# Side-chain choices in a nanobody against a Nocardia heavy metal transporter

The target was a heavy metal transporter from Nocardia, possibly a single domain of it: MSTATFSVDGLHCEGCVNTVEQSISAIPDVRSVRVDLDIKGTSTVTVDADHDMKPDEIQRALDSGGNFTVV

The starting binder was a nanobody (VHH) of 118 residues: QWQLVESGGGLVQAGGSLRLSCTASGFTGIIISEGWYRQTAGNEREWVAFILRSGVLYYADSVKGRFTISRDNAKNTVYLQMNSLKPEDTAVYYCAARDRANLGDYHWGQGTPVTVSS

Predicted structure:
């Protein structure tokens, strides 16, 4: 079990939180996802998973949901 | 009552190929991801390959370049094409799906054993 934190740009409304959570939750081994929304900056996404999550894995899942960039 | 049913497992020589199938029936929700885990004796299940509802594909490092996952939506079936099989691929392979309503839990098939002999 590992916890990883990512900075994600492009979350400009509360509706984006649900999109990001569902997109990341679809990745294998993900147990939970939490988003600390910052509409005016980069938001913080915390992922609990059974393997070490890489930024590439997160970015690929997010690309289908909107203009979200792992920074 | 929705179910995941695997098929295609068996005994194969190293270097050989198998194709696993997982067919969903009775499903009434939205699957956000589906794919395969495997389990060797004395170990926890480990993920192998997944296809997301969006079409994004994930492969474990140990199978990249050898395994290919695909989905036939008309048949509600996910396939795992396993090429260049190695003895260490020997395991029980489980189909797994995560639905939108239950993000914390996978739905599991009964498992199909795969044995790769040297």
């Amino acid at each position: 079990m590992s916890t990883a934190t990512f900075s994600v740009d492009g979350l400009h409304c509360e509706g984006c939180v649900n999109t990001v959570e569902q997109s990341i939750s679809a990745i294998p081994d993900v147990r939970s996802v939490r988003v600390d929304l910052d509409i005016k900056g980069t938001s913080t996404v915390t992922v609990d998973a059974d393997h070490d999550m890489k930024p590439d894995e997160i970015q690929r899942a997010l690309d289908s949901g909107g203009n979200f960039t792992v920074v | 009552q929705w179910q995941l049913v695997e098929s295609g497992g068996g005994l194969v020589q190293a270097g050989g190929s198998l194709r696993l199938s997982c067919t969903a029936s009775g499903f009434t929700g939205i699957i956000i991801s589906e794919g395969w885990y495997r389990q060797t004796a004395g170990n926890e299940r480990e993920w192998v390959a997944f296809i997301l509802r969006s079409g994004v594909l994930y492969y474990a490092d140990s199978v990249k370049g050898r395994f290919t996952i695909s989905r036939d939506n008309a048949k509600n079936t996910v396939y795992l094409q396993m090429n260049s099989l190695k003895p260490e691929d020997t395991a029980v392979y489980y189909c797994a799906a995560r639905d939108r309503a239950n993000l914390g839990d996978y739905h599991w098939g009964q498992g199909t054993p795969v044995t790769v002999s040297s």

Numbering is sequential along each chain and follows no antibody scheme. The site on the target comprised a helix bearing Gln22, Ser25 and Ala26, the following loop from Ile27 to Val30, nearby His51, and a second helix bearing Glu57, Arg60, Ala61 and Ser64. The nanobody met it with all three CDRs, while its framework residues Tyr37 and Trp47 engaged the loop around target Asp29. All structures here were predicted, and the binding outcomes were computed from their interfaces rather than measured.

Each candidate was built on the best design up to that point, called the template.

## 1. V56I and L103I

In the starting binder, Val56 of CDR2 rested against target Arg60, and Leu103 of CDR3 against target Ser25. With isoleucine at both positions, predicted binding was far weaker. The complex could not be modelled reliably, so no contacts explain why such conservative substitutions cost so much.

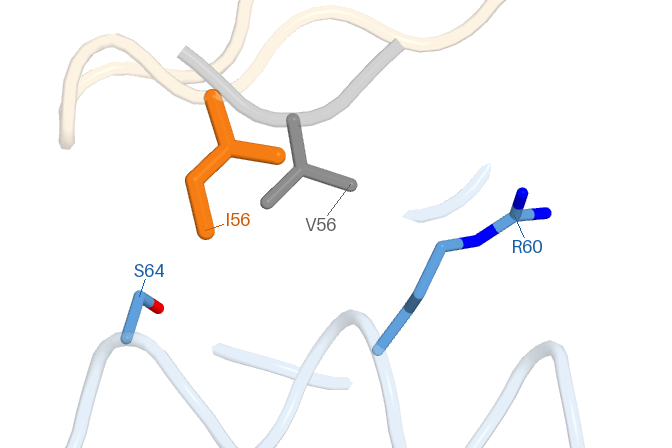
V56I beside target Arg60 and Ser64, with the old side chain gray, the new one orange and target residues blue. In every panel, a dashed line is a polar contact in that particular model; the text counts only contacts that most of the models share.

## 2. I32V and L52F

Binder Ile32 in CDR1 and Leu52 in CDR2 both touched target Ala26. The candidate that shortened the first and enlarged the second ranked worse, and its placement on the target was uncertain. The fit around the small alanine may have suffered, though neither substitution was tested alone.

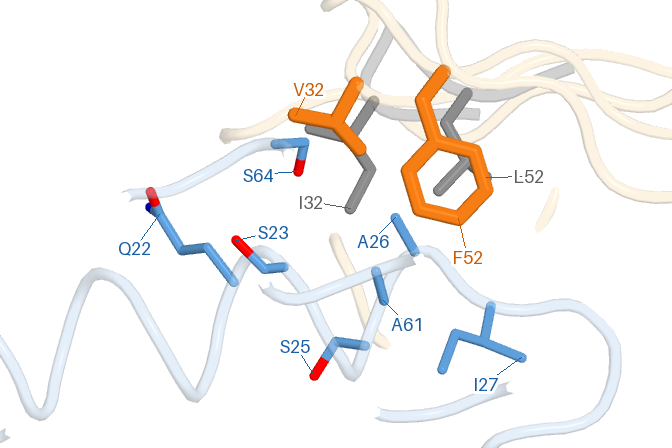
L52F and I32V around target Ala26, with Gln22, Ile27 and Ala61 also drawn.

## 3. Y58R and L103Y

Tyr58 of CDR2 lay against target Ile27, Pro28 and Glu57 and hydrogen-bonded to the backbone of Glu57 and Ala61. Binder Leu103 covered target Ser25. Together these substitutions were expected to hurt badly, and no dependable binding mode emerged. Flexible, charged arginine is probably a poor replacement for a ring on a partly nonpolar surface, although the added bulk at 103 may have contributed.

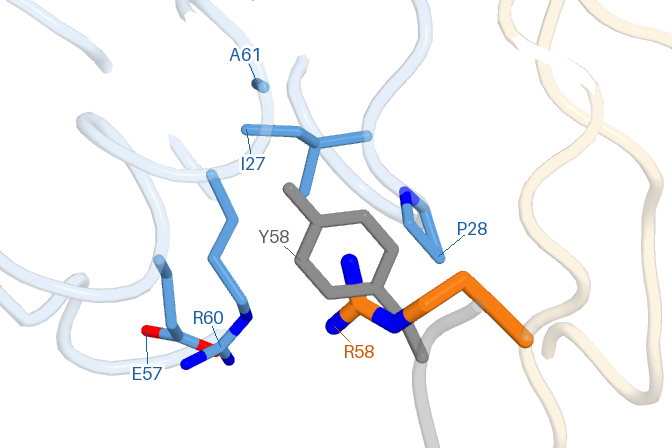
Y58R among target Ile27, Pro28, Glu57, Arg60 and Ala61.

## 4. V56D and Y58R

Arginine again replaced binder Tyr58, the ring between the target's loop and second helix, while aspartate replaced the valine touching target Arg60. This candidate ranked far below the template and had no trustworthy pose. An acid near Arg60 might suggest a salt bridge, but there was no sign of a rescue. The shared Y58R was the simplest explanation for this result and the previous one.

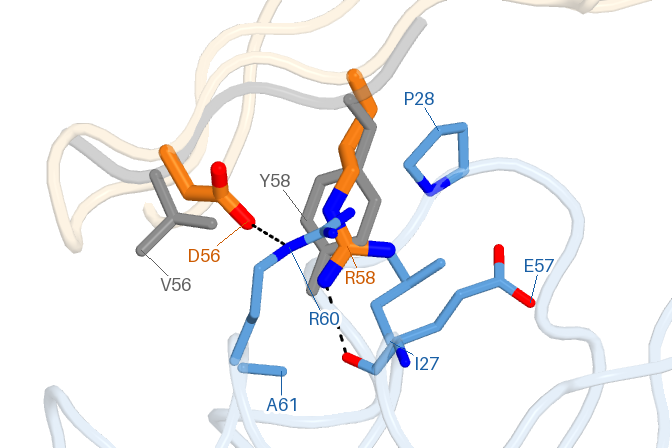
Y58R and V56D near target Pro28, Glu57 and Arg60.

## 5. L52F, Y58F and R98K

Binder Leu52 touched target Ala26, Tyr58 bridged the target's loop and second helix, and Arg98 of CDR3 hydrogen-bonded to the backbone of target Ser25 and Val30. Predicted binding was stronger with the three substitutions, and all passed into the new template.

Phe52 reached beyond Ala26 to target Ile27 and Ala61. Phe58 gave up the tyrosine's hydrogen bonds but kept its packing and added target Arg60, while Lys98 made the same backbone bonds as arginine. Packing was lost between binder Trp47 and target Asp29, and between binder Val56 and target Arg60. The gain may have come from wider nonpolar contact or from a better fit of lysine, but the two could not be separated.

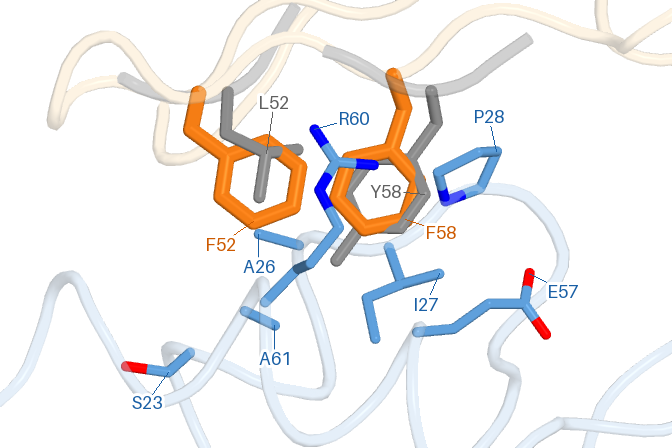
Y58F and L52F against target Ala26, Ile27, Pro28, Arg60 and Ala61.

## 6. F52V and F58A

The template's Phe52 and Phe58 together covered target Ala26 to Pro28 and part of the second helix. Trimming both rings weakened predicted binding. Val52 retained only target Ala26, and Ala58 only Arg60. The nanobody shifted, losing CDR1 packing on the first helix and bringing its Glu44 close to the like-charged target Asp52. The small side chains probably left too little bulk to seat CDR2.

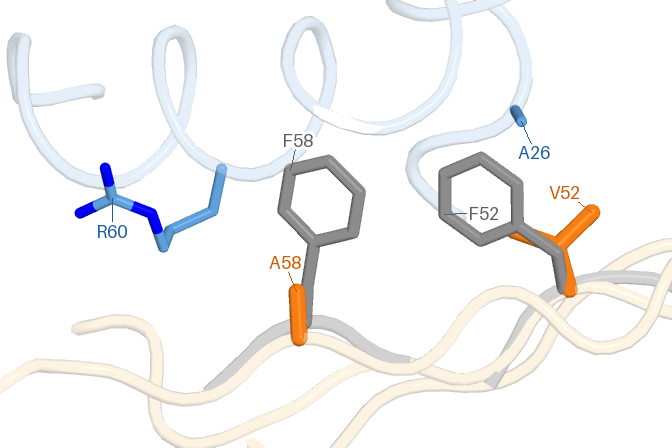
F58A and F52V near target Ala26 and Arg60, with the old binder laid onto the new pose.

## 7. I30S and F58Y

Ile30 of CDR1 had no consistent contact with the target, whereas binder Phe58 lay on target Ile27, Pro28, Glu57 and Arg60. This candidate ranked better and became the template.

The restored Tyr58 no longer packed against Arg60 but again hydrogen-bonded to the backbone of target Glu57 and Ala61, and binder Trp47 regained its packing on target Asp29. The hydroxyl is a plausible source of the gain, since it can anchor the ring to the helix. An indirect effect of Ser30 on CDR1 is also possible.

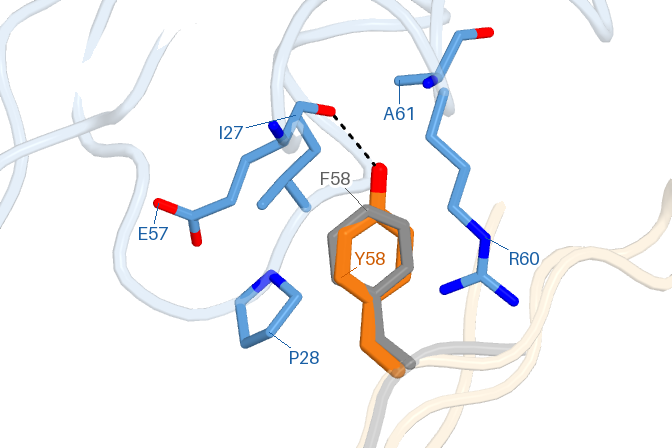
F58Y with target Ile27, Pro28, Glu57, Arg60 and Ala61.

## 8. F50N, S54N and R100L

Binder Phe50 sat on target Pro28, while Ser54 and Arg100 only grazed target Ser64 and Gln22, respectively. Predicted binding fell sharply, leaving no reliable model of the complex. Aromatic rings pack well against proline, so putting a small polar asparagine at 50 was the likeliest cause, though the two peripheral substitutions cannot be cleared.

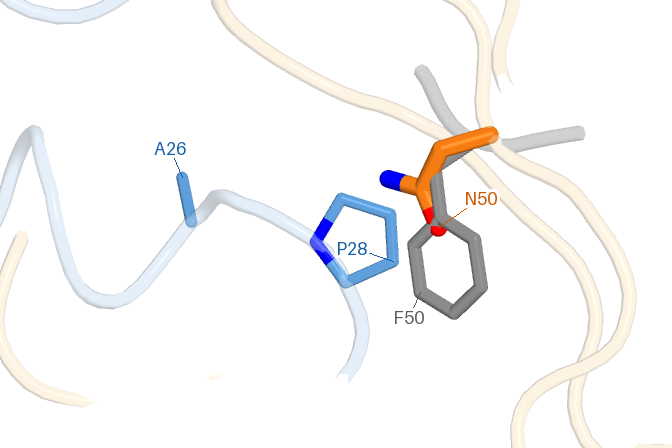
F50N next to target Ala26 and Pro28.

## 9. S33W and K98V

Ser33 of CDR1 lay against target Ala26 and hydrogen-bonded to its backbone, and binder Lys98 bonded to the backbone of target Ser25 and Val30. The pair ranked far worse, with no convincing pose. Tryptophan probably could not fit the serine's space, and valine has no side-chain donor to replace the lysine's. Either might have been enough.

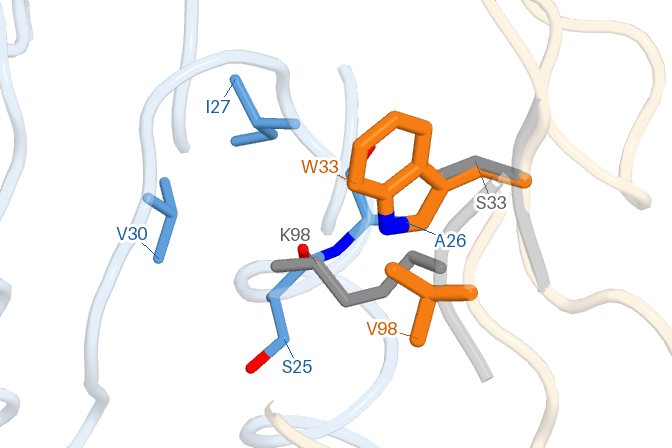
S33W and K98V near target Ser25, Ala26 and Val30, with the variant laid onto the earlier design's pose.

## 10. I32L, L57Y and K98L

In the template, Ile32 touched target Ala26, Leu57 used its backbone to hydrogen-bond to target Arg60, and Lys98 held the target backbone at Ser25 and Val30. These substitutions were expected to hurt a great deal.

Leu32 packed against target Gln22 instead, and Tyr57 kept only a glancing contact with Arg60. Leu98 lay on target Ser25 and Ala26 without the lysine's hydrogen bonds. The lost polar interactions at 57 and 98 seem the most likely cause, with nonpolar contact a poor exchange for them.

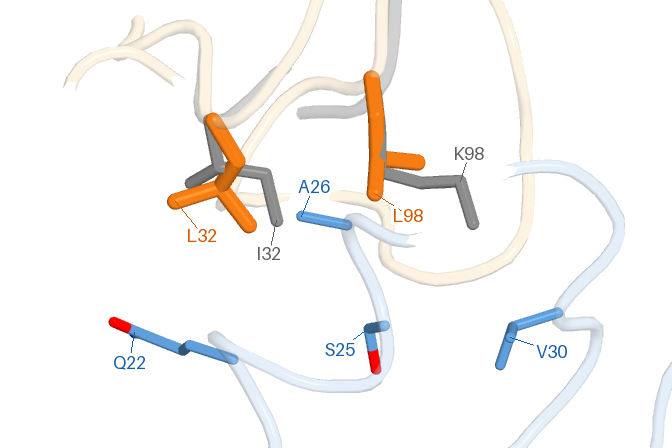
K98L and I32L with target Gln22, Ser25, Ala26 and Val30.

## 11. F52L, Y58F and R100T

Binder Phe52 contacted target Ala26, Ile27 and Ala61, Tyr58 was hydrogen-bonded to the target's second helix, and Arg100 brushed target Gln22. Predicted binding was essentially unchanged, so the template was kept.

Leu52 touched only Ala26, Phe58 kept the ring's packing without the hydrogen bonds, and Thr100 remained marginal. Binder Arg53 gained a hydrogen bond to target Gln22, which may have offset the losses. In this combination, at least, neither the ring at 52 nor the hydroxyl at 58 was essential.

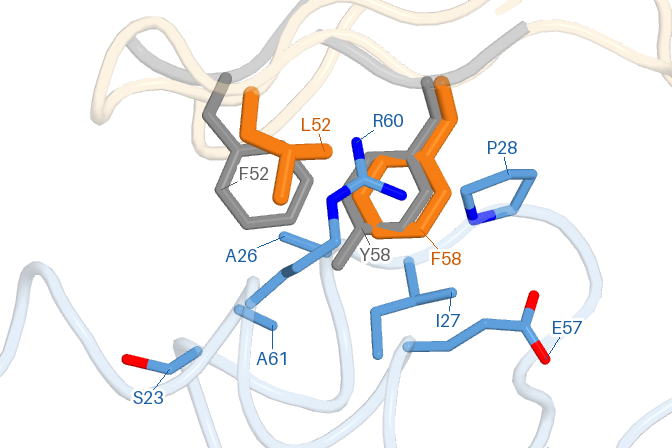
Y58F and F52L beside target Ala26, Ile27, Pro28, Glu57 and Ala61.

## 12. F50I and V56Y

The nanobody's Phe50 covered target Pro28, and its Val56 was just within reach of target Arg60 and Ser64. The candidate ranked much worse than the template.

Ile50 still met Pro28, and Tyr56 packed against target Glu57 and Arg60, but the whole binder moved. Its Arg53 engaged target Ser64, while Ile32 and Ser33 came off target Ala26, breaking the serine's hydrogen bond. The new contacts on the second helix apparently could not repay the losses on the first.

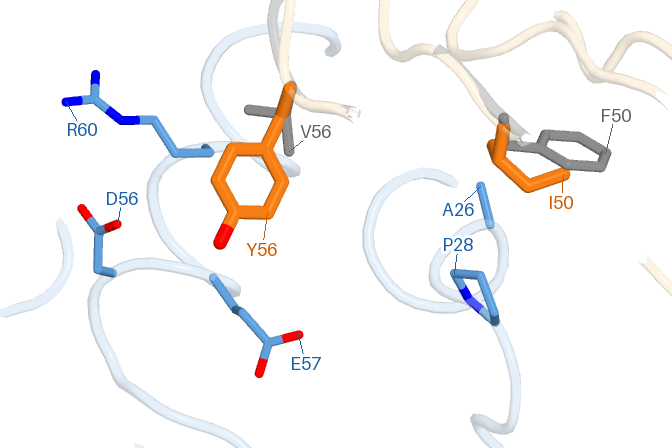
V56Y and F50I near target Pro28, Glu57 and Arg60, with the old binder laid onto the new pose.

## 13. I32T and S33M

Both of these CDR1 residues rested on target Ala26, and Ser33 also bonded to its backbone. Replacing them made predicted binding far weaker and left the binder's position unresolved. Methionine lacks the hydroxyl and may have crowded this close approach, while threonine offered less nonpolar surface than isoleucine.

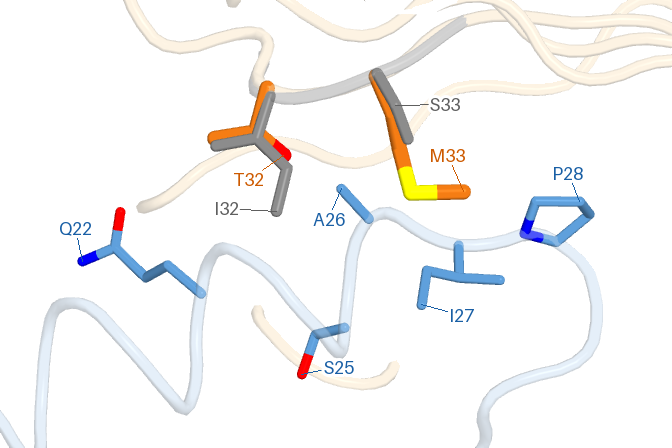
I32T and S33M near target Gln22, Ser25 and Ala26, with the variant laid onto the earlier design's pose.

## 14. V56E and K98S

Binder Val56 lay at the rim near target Arg60 and Ser64, and Lys98 reached the backbone of target Ser25 and Val30. A large loss of predicted binding followed, without a credible pose. Serine can donate a hydrogen bond but was probably too short to span the lysine's distance. As in candidate 4, an acid at 56 did not save the combination, though its own effect was unknown.

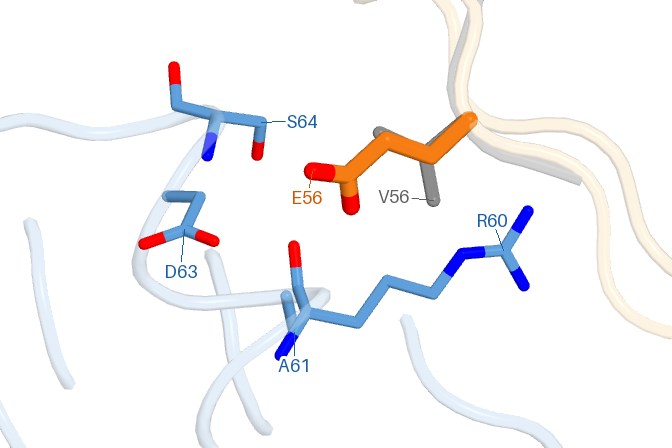
V56E near target Arg60, Asp63 and Ser64, with the variant laid onto the earlier design's pose.

## 15. S33V, S54T and L57G

On the binder, Ser33 was hydrogen-bonded to target Ala26, Ser54 skimmed target Ser64, and the Leu57 backbone bonded to target Arg60. This combination ranked far worse and could not be placed with confidence. Valine removed the hydroxyl at 33, which may have mattered most. Glycine can still make a backbone bond, but its flexibility could have loosened CDR2.

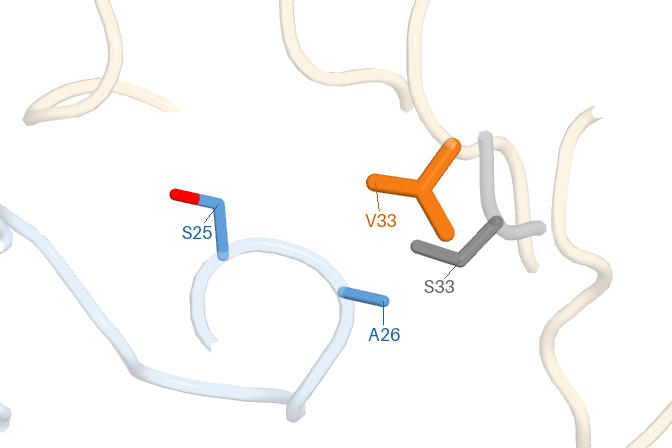
S33V beside target Ser25 and Ala26.

## 16. K98P and R100T

Within CDR3, Lys98 tied into the target backbone at Ser25 and Val30, and Arg100 lightly touched target Gln22. The substitutions were expected to hurt severely. Pro98 packed against target Ala26 with the hydrogen bonds gone, Thr100 stayed peripheral, and binder Ser54 settled onto target Ser64.

Because R100T had been tolerated in candidate 11, proline was the likelier cause. It cannot donate a hydrogen bond and may also have distorted the loop.

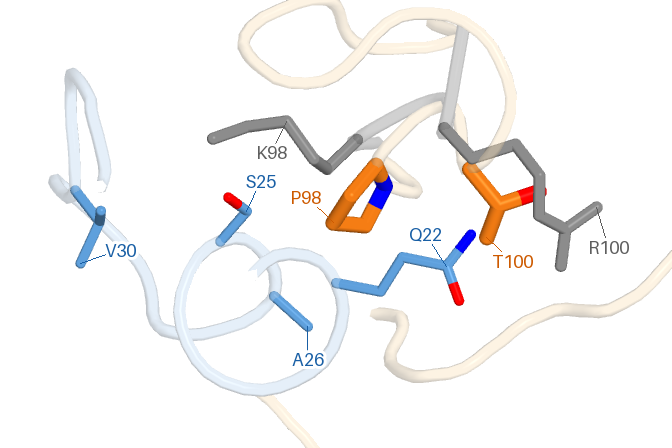
K98P and R100T with target Gln22, Ser25, Ala26 and Val30.

## 17. S33L and F52V

Binder Ser33 and Phe52 converged on target Ala26, with the ring extending to Ile27 and Ala61. Predicted binding was much weaker, and the model offered no reliable contacts. Valine at 52 had already appeared in a poorer candidate, as had every larger replacement for Ser33. Crowding and a lost hydrogen bond at 33 may therefore have combined with underpacking at 52.

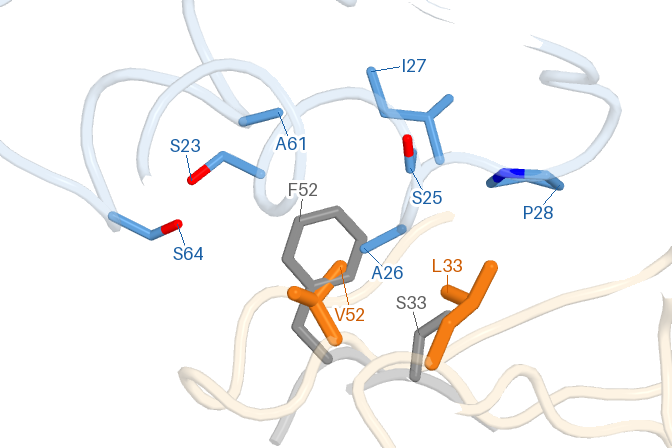
F52V and S33L near target Ala26, Ile27 and Ala61, with the variant laid onto the earlier design's pose.

## 18. F52H and Y106M

The binder's Phe52 occupied the nonpolar patch of target Ala26, Ile27 and Ala61, and Tyr106 of CDR3 hydrogen-bonded to the backbone of target Asp29. The candidate ranked far worse, with its pose in doubt. Histidine is probably too polar for that patch, and methionine cannot stand in for a hydroxyl, so both could have contributed.

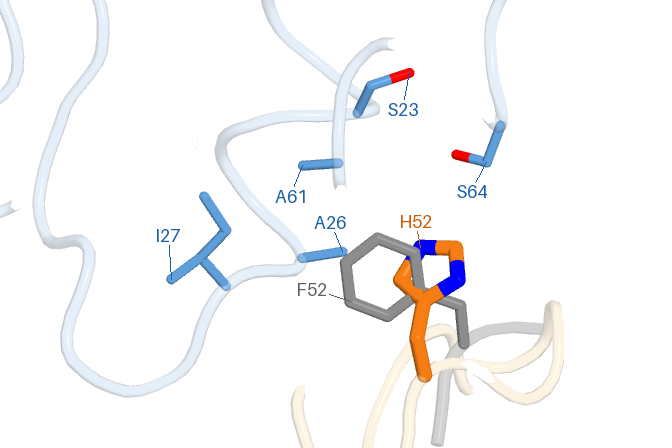
F52H facing target Ala26, Ile27 and Ala61.

## 19. I32L and F52L

Binder Ile32 lay against target Ala26, and Phe52 against target Ala26, Ile27 and Ala61. Leucine at both positions was expected to help, and both substitutions were carried forward.

Leu32 packed on target Gln22, while Leu52 kept Ala26 and Ala61 but gave up Ile27. Spreading the packing along the first helix may have eased the fit around Ala26, although neither substitution was isolated. I32L had also been present in candidate 10, which suggests that its companions caused that loss.

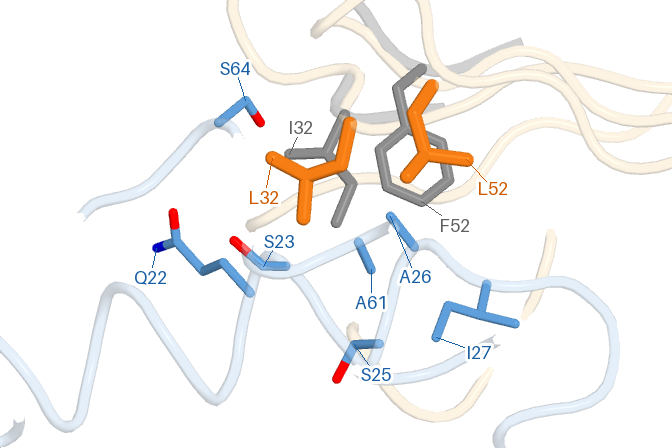
F52L and I32L with target Gln22, Ala26, Ile27 and Ala61.

## The final design and what this target wants

Candidate 19 was the best design overall: QWQLVESGGGLVQAGGSLRLSCTASGFTGSILSEGWYRQTAGNEREWVAFILRSGVLYYADSVKGRFTISRDNAKNTVYLQMNSLKPEDTAVYYCAAKDRANLGDYHWGQGTPVTVSS

It differed from the start by I30S, I32L and R98K, positions 52 and 58 having returned to leucine and tyrosine. It ranked far better than the start, and its interface was predicted with confidence.

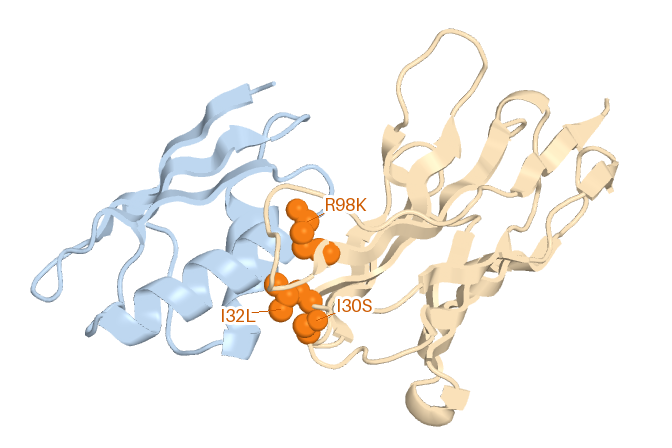
The final complex, with the target pale blue, the binder pale orange and the side chains that differ from the start as orange spheres.

The predictions favored a binder that hydrogen-bonds to the target's exposed backbone where the first helix runs into the loop. That meant a small serine at binder position 33, against target Ala26, and a long donor at 98, lysine in the best designs, reaching target Ser25 and Val30. Binder Tyr37 and Tyr106 added bonds to the backbone of target Asp29.

Around these bonds, the predictions favored aromatic rings on target Pro28, supplied by binder Trp47, Phe50 and Tyr58, with phenylalanine also workable at 58. Position 52 suited leucine or phenylalanine against target Ala26 and Ala61. Leucines at 32 and 103 covered target Gln22 and Ser25, and binder Val56 and the Leu57 backbone met target Arg60.

Since substitutions always came in groups, these preferences are inferences. The predictions disfavored candidates that enlarged Ser33, put a short or nonpolar residue at 98, removed the ring at 50 or 58, made 52 small or polar, or replaced Val56.